Designing a minibinder against a VapC family toxin

The starting design is a helical minibinder of 81 residues that lays its first and third helices against a VapC family toxin, from a type II toxin-antitoxin system of Cyanobacteriota. All structures and binding effects here are computed, and none has been measured.

Target sequence: MTSSPQAHRRRNGPRDPGRRVISLPPYVDTCILLSLLVGDHGFTAAETWLSKQDKQPIWISHWVLLELAGVISRNQRRGDFSAVFAVNLRNELEEFRSQTLSLIEPRANHFMQARRWLDHHDALKLRSGDALHLAIAKHQNLKLITADRQLANAAEFVGCPFELI

Starting binder sequence: MFEWMRRSREKARKLFNDWKDGNEEVEKILREYSLDDLLYLYDVVKYAILGENPDYKDEVEEFLELIKKLIEEKKKELAKQ

Predicted structure:
Amino acid sequence: MTSSPQAHRRRNGPRDPGRRVISLPPYVDTCILLSLLVGDHGFTAAETWLSKQDKQPIWISHWVLLELAGVISRNQRRGDFSAVFAVNLRNELEEFRSQTLSLIEPRANHFMQARRWLDHHDALKLRSGDALHLAIAKHQNLKLITADRQLANAAEFVGCPFELI
Amino acid sequence: MFEWMRRSREKARKLFNDWKDGNEEVEKILREYSLDDLLYLYDVVKYAILGENPDYKDEVEEFLELIKKLIEEKKKELAKQ
Repeated sequence: MTSSPQAHRRRNGPRDPGRRVISLPPYVDTCILLSLLVGDHGFTAAETWLSKQDKQPIWISHWVLLELAGVISRNQRRGDFSAVFAVNLRNELEEFRSQTLSLIEPRANHFMQARRWLDHHDALKLRSGDALHLAIAKHQNLKLITADRQLANAAEFVGCPFELI
Repeated sequence: MFEWMRRSREKARKLFNDWKDGNEEVEKILREYSLDDLLYLYDVVKYAILGENPDYKDEVEEFLELIKKLIEEKKKELAKQ
């Protein structure tokens, strides 16, 4: 057995294979789509990111669609979205979905992976929905696109390629 | 793609800045808006313009109050029909 002291200090911590950005198709989480639809403070960064996408599919999952429906419904109930604003959001989402987005169906293995992270890696501070996004992106070999720092930190920890915008 | 939202934000931004700078035409323009157009504008200003203008938060909130007042006036007008 070799006793080289360099074996367990082999890598520079912040330098990973990231000198070369992996060109995987993107998986966009709910917060990115929400900013595009609502036109909030994240709109410009999300729109700029979107404008740079060329020829590869842009992925979401049915979980993203369900989360968006929940956000719209909740904000309409609370009076934070007028009825006309909510209708416009839903129409724009359907147009974008049908013309541009590709959909992944969440599967049992995605939920099982997400649950395992929640059960064993509490320090990641993942919400269950975010854990599901991460599991889908990682299992499907996609690059996670998010504006959520906590989700990006978790992606780095589990080795899922990501872009924080 | 999302050109509609981009145009909505640009329109709201111009209305706010013109109003903030003392342009008296802005309120006259807003009084011609339908109820739905006022409601939509209110939400665009709340979600886009407020965050873009942290140094003018009080002015954005005042603009929102103007739009809210016009919304209530329009609702009362429609209720009498």

At the binder's N-terminus, Met1 and Phe2 cover a hydrophobic target patch around Leu50 and Phe96. On helix 1, Arg6 forms a salt bridge with target Glu47, and Arg9 hydrogen-bonds to the backbone of target Gly39 and Asp40. On helix 3, Tyr40, Asp43 and Tyr47 gather around target Phe85, with hydrogen bonds to nearby target Asp80 and Ser82.

Following F2D+Y47R, predicted binding to the target is greatly reduced, and the mutant has no reliable bound arrangement. Binder Phe2 normally rests on target Leu36, Leu37, Phe43, Leu50 and Phe96, and Tyr47 on target Val38, Phe81 and Phe85. Placing charges against these oily surfaces is probably costly, though the two effects cannot be separated.

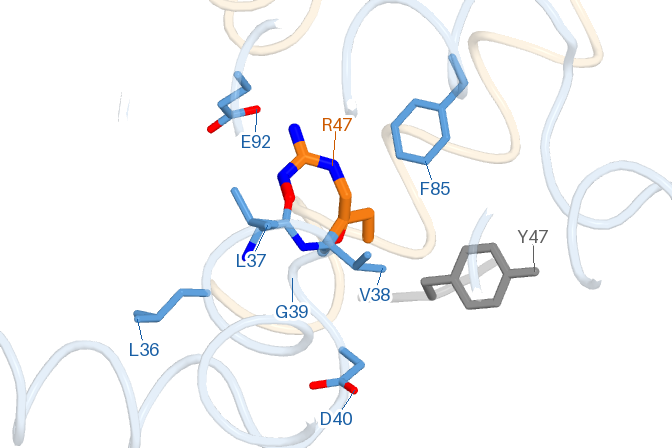
Y47R is shown near target Val38, Gly39 and Phe85, with the old side chain gray, the new one orange and target residues blue. Only one of the repeated predictions is pictured each time, with dashes for its possible hydrogen bonds; the discussion ignores those that don't recur across predictions.

M1F+W4N+D43F has a probable large impairment as its predicted effect. Binder Asp43 normally hydrogen-bonds to target Ser82, which a phenyl ring cannot do, and Trp4 lies against target Glu92. The mutant cannot be placed with confidence, so these changes and the bulkier residue 1 all remain suspects.

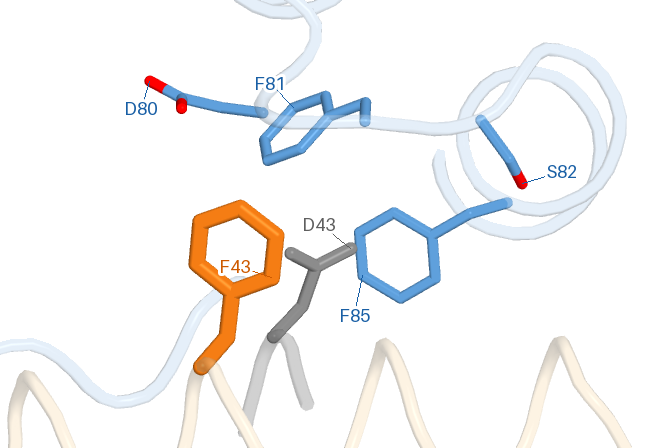
D43F is shown with target Asp80, Phe81, Ser82 and Phe85.

Here is what D36V+L39Y does to this binder: it lowers predicted affinity sharply. In the starting design, Asp36 touches target Val84 and Leu39 touches target Ser82. A tyrosine may crowd this edge, but with no trustworthy model of the complex that is a guess.

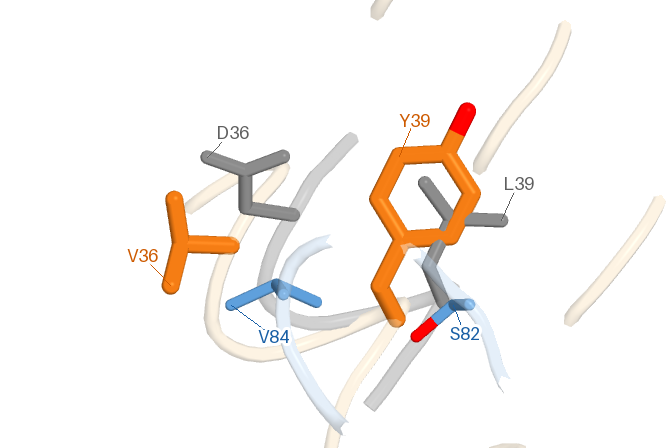
L39Y and D36V are shown with target Ser82 and Val84.

For F2L+K11E+Y40F, predicted affinity is down. Binder Leu2 keeps target Leu36 and Phe96 and gains Glu92, but lets go of Leu37, Phe43 and Leu50. Binder Phe40 adds target Val84, while residue 11 has no lasting contact in either form. Binder Met5 and Arg9 also lose contacts, so a looser helix 1 may be responsible.

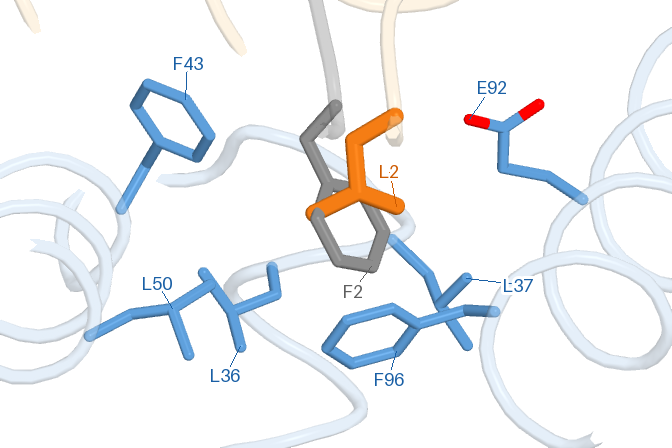
F2L is shown with target Leu36, Leu37, Phe43, Leu50, Glu92 and Phe96.

Following M1S+Y40L, predicted binding is enhanced. Binder Ser1 only grazes target Phe96, where methionine also reached Leu50 and Thr100. Binder Leu40 keeps target Phe85 and trades Asn88 for Val84, which binder Leu39 now touches too. A compact aliphatic side chain may suit that hydrophobic ridge, although neither mutation is tested alone. Both are carried forward in the best design so far.

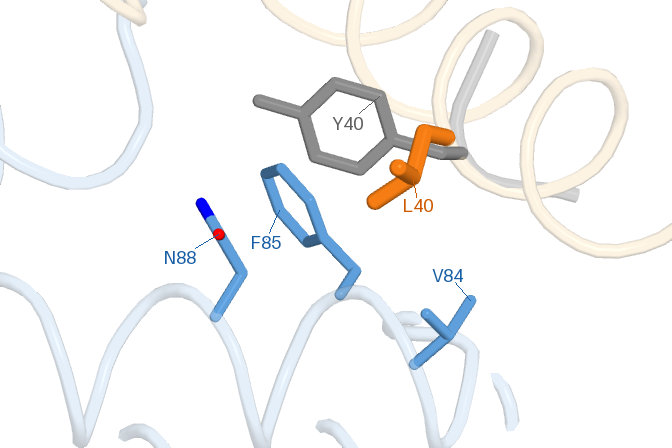
Y40L is shown with target Val84, Phe85 and Asn88.

S1R+R6I+D43H is modelled as a probable large impairment. Binder Arg1 merely brushes target Phe96, as serine did. Binder Ile6 still lies on target Phe43 and Glu47 but cannot form the salt bridge, and binder His43 gains target Phe81 while losing the hydrogen bonds to Ser82. Binder Leu39 and Leu40 also leave target Val84. New contacts, including a salt bridge from binder Lys46 to target Asp80, apparently do not compensate.

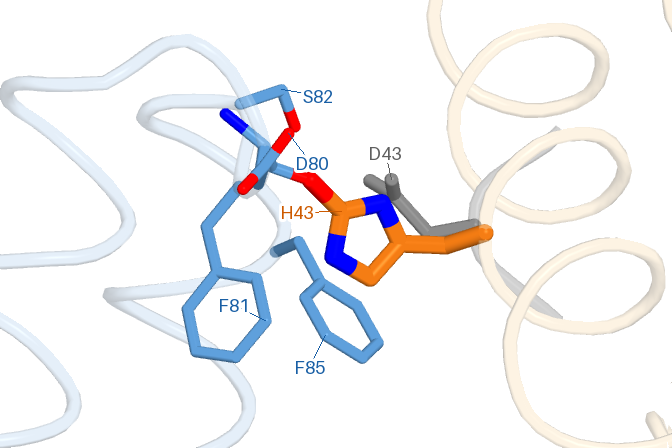
D43H is shown with target Asp80, Phe81, Ser82 and Phe85.

What F2L+R9F does is lower predicted affinity greatly, leaving no dependable placement. Leucine shrinks the side chain on the target's hydrophobic patch, and phenylalanine cannot reproduce the hydrogen bonds from binder Arg9 to target Gly39 and Asp40. A rigid nonpolar ring may be a poor neighbor for that polar backbone.

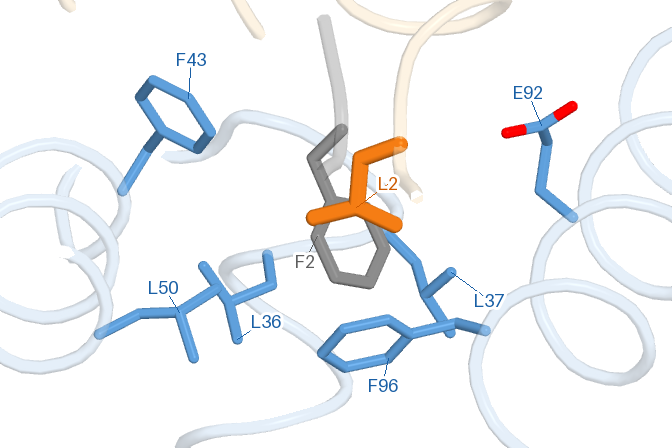
F2L is shown with target Leu36, Leu37, Leu50 and Phe96.

For D43P+K46R+Y47Q, predicted affinity is about flat, and the mutations are not kept. Binder Pro43 retains target Phe85 without bonding to Ser82, while binder Arg46 and Gln47 give up the bonds to target Asp80, the glutamine only skimming the surface. The binder's Leu39 backbone now bonds to target Ser82, which may compensate, but the contacts do not fully explain this tolerance.

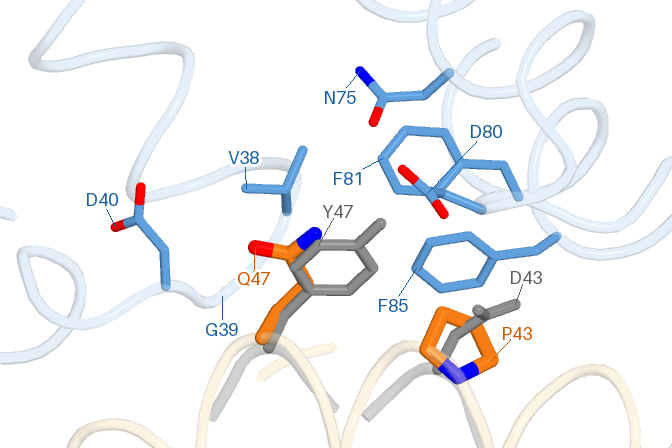
Y47Q and D43P are shown with target Val38, Asp80, Phe81 and Phe85.

Following F2L+W4L+Y47I, predicted binding is essentially unaltered, so the best design so far stands. Binder Ile47 preserves the tyrosine's hydrophobic contacts and adds target Asp40, but loses the bond to Asp80. Binder Leu2 leaves target Leu37 and Leu50, and binder Met5 moves from target Val38, Gly39 and Phe43 to Leu89. The backbone of binder residues 3 to 5 now bonds to target Glu92, so gains and losses plausibly cancel.

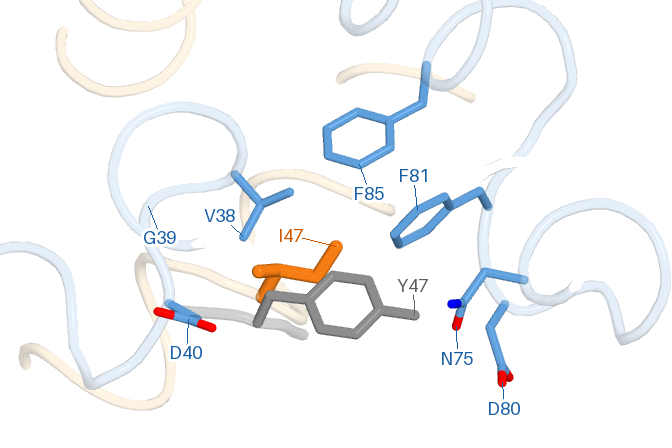
Y47I is shown with target Val38, Asp40, Asp80, Phe81 and Phe85.

R9V+A48T is computed to be a probable severe impairment, with no convincing bound structure. Valine is short and nonpolar where binder Arg9 reached target Gly39, Asp40 and Phe43. Binder Ala48 just meets target Gly39, so threonine may crowd it. Both new residues are also beta-branched, which helices tend to disfavor.

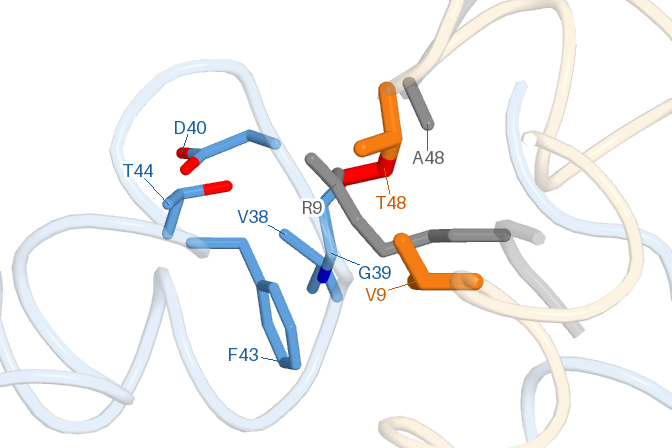
R9V and A48T are shown with target Gly39, Asp40 and Phe43.

Here is what R6F+L39Q+L40Y does: it lowers expected affinity steeply, and the binder's position becomes uncertain. The mutations remove the charge paired with target Glu47, put a polar group beside target Val84 and restore the bulky tyrosine by target Phe85. Any of these could contribute.

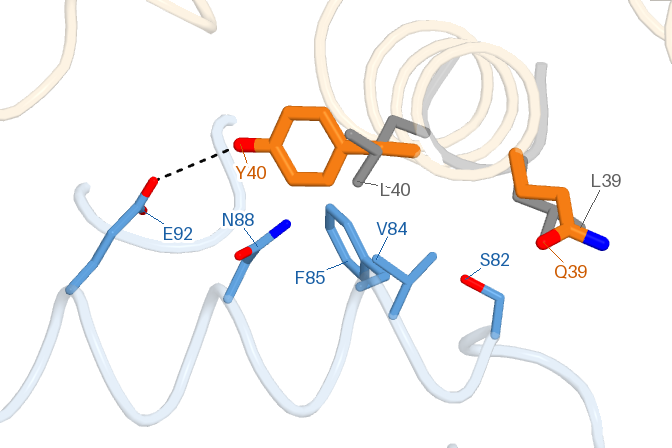
L40Y and L39Q are shown with target Ser82, Val84, Phe85 and Asn88.

For F2L+R6S+D43V, predicted affinity is far down, again without a reliable complex. Binder Ser6 cannot form the salt bridge to target Glu47, binder Val43 has no side-chain group to bond with target Ser82, and Leu2 offers less surface than phenylalanine. Weakening both contacting helices together may be too much.

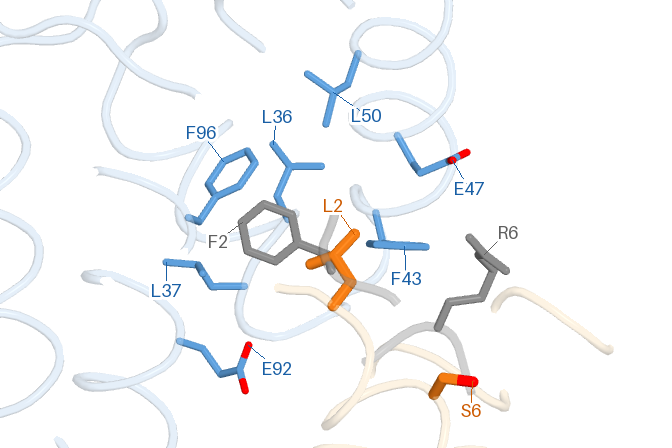
F2L and R6S are shown with target Leu36, Phe43, Glu47 and Phe96.

Following S1H+L40M, predicted binding is reduced. Binder His1 settles on target Phe96 and hydrogen-bonds to Thr100, while binder Met40 keeps target Val84 and Phe85 and adds Asn88. These gains do not explain the decline, a reminder that touching more of the target need not improve a design.

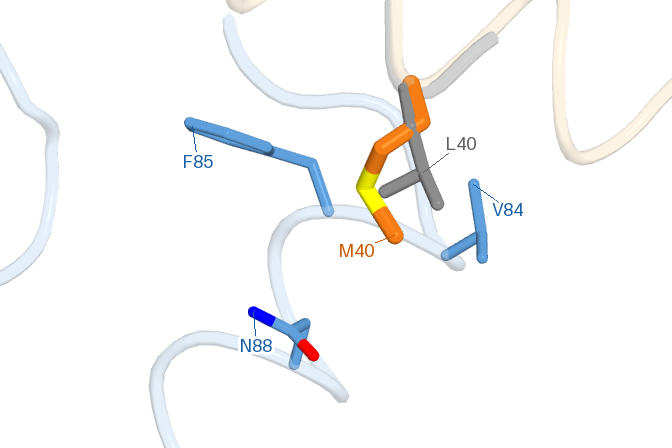
L40M is shown with target Val84, Phe85 and Asn88.

F2L+W4F+M5F is modelled as a probable improvement. Where binder Met5 touched target Val38, Gly39, Phe43 and Phe85, Phe5 lies against target Phe85, Asn88, Leu89 and Glu92. Binder Phe4 keeps target Asn88, and the backbones of both new phenylalanines bond to target Glu92, a carboxylate well suited to the free amides at a helix start. This seating seems to outweigh binder Leu2 retaining only target Phe96, and the loss of the polar bonds from binder Arg6 and Arg9. No single mutation can be credited, and all three enter the best design so far.

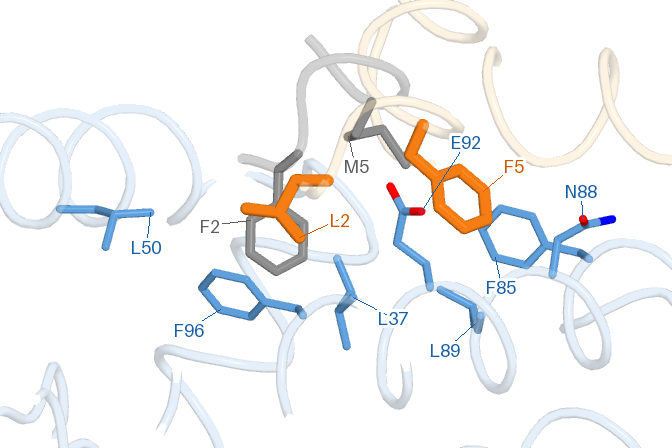
M5F and F2L are shown with target Phe85, Asn88, Leu89, Glu92 and Phe96.

What Y47H+K69M does is keep predicted affinity about the same, and it is not adopted. Like tyrosine, binder His47 touches target Val38, Phe81 and Phe85 and bonds to the Asp80 backbone, so the smaller ring appears to do the same job. Binder residue 69, on helix 4, has no persistent target contact before or after.

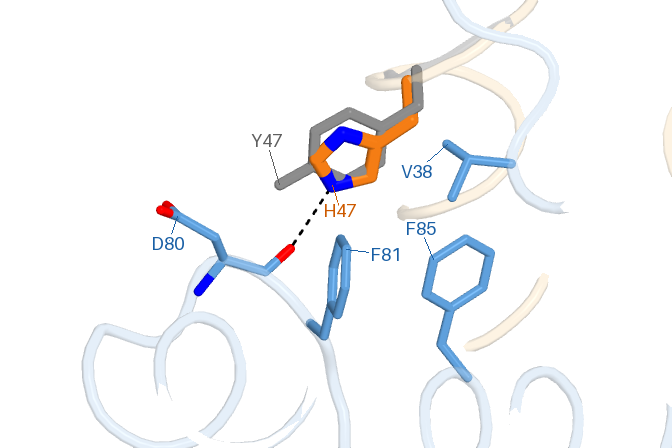
Y47H is shown with target Val38, Asp80, Phe81 and Phe85.

For Y47H+G51A+D58K, predicted affinity is up, and all three mutations are kept. Binder His47 again preserves the tyrosine's contacts. Binder Ala51 meets target Asp40 and His41, where glycine had no stable contact, and alanine also favors a helix. That is a plausible source of the gain, but D58K, which makes no lasting target contact, could help indirectly.

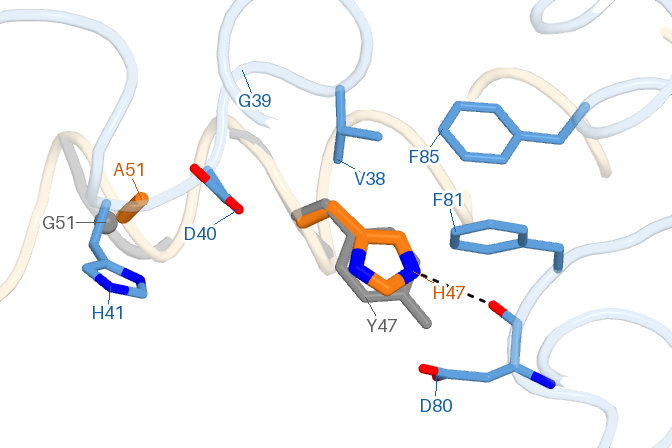
Y47H and G51A are shown with target Val38, Asp40, His41, Asp80 and Phe85.

The best design overall therefore carries M1S+F2L+W4F+M5F+Y40L+Y47H+G51A+D58K. Its predicted binding is far better than that of the start, and its interface is modelled with confidence.

Final binder sequence: SLEFFRRSREKARKLFNDWKDGNEEVEKILREYSLDDLLLLYDVVKHAILAENPDYKKEVEEFLELIKKLIEEKKKELAKQ

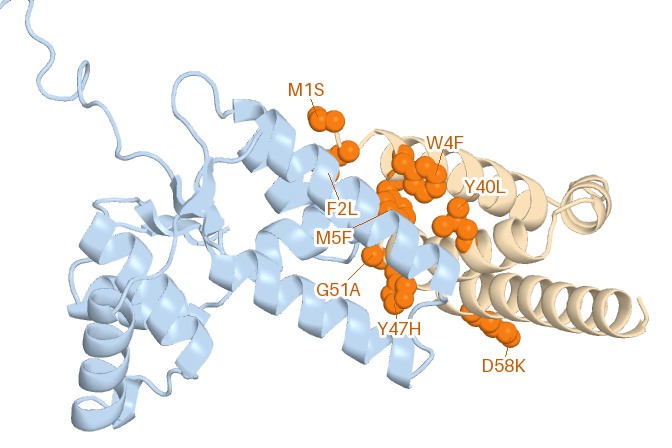
The whole final complex is shown with the target pale blue, the binder pale orange and side chains that differ from the start as orange spheres.

For this target, the predictions favor a binder that surrounds target Phe85 using positions 5, 40, 43 and 47. On helix 1 they favor the combination of Leu2, Phe4 and Phe5, with Leu2 on target Leu36 and Phe96 and the backbone offered to target Glu92. On helix 3 they favor leucines at 39 and 40 by target Val84 and Phe85, aspartate at 43 for target Ser82, Lys46 and a hydrogen-bonding ring at 47 for the target's Asp80 backbone, and alanine at 51 against target Asp40 and His41. There is some latitude, since proline at 43 and glutamine or isoleucine at 47 are tolerated in particular combinations.

The predictions also favor keeping binder Arg6 and Arg9, even though their original polar bonds prove dispensable. They disfavor aspartate at binder position 2, arginine at 47, tyrosine or glutamine at 39, aromatic residues or methionine at 40, and phenylalanine, histidine or valine at 43. Every mutant combines several mutations, so each of these preferences is an inference.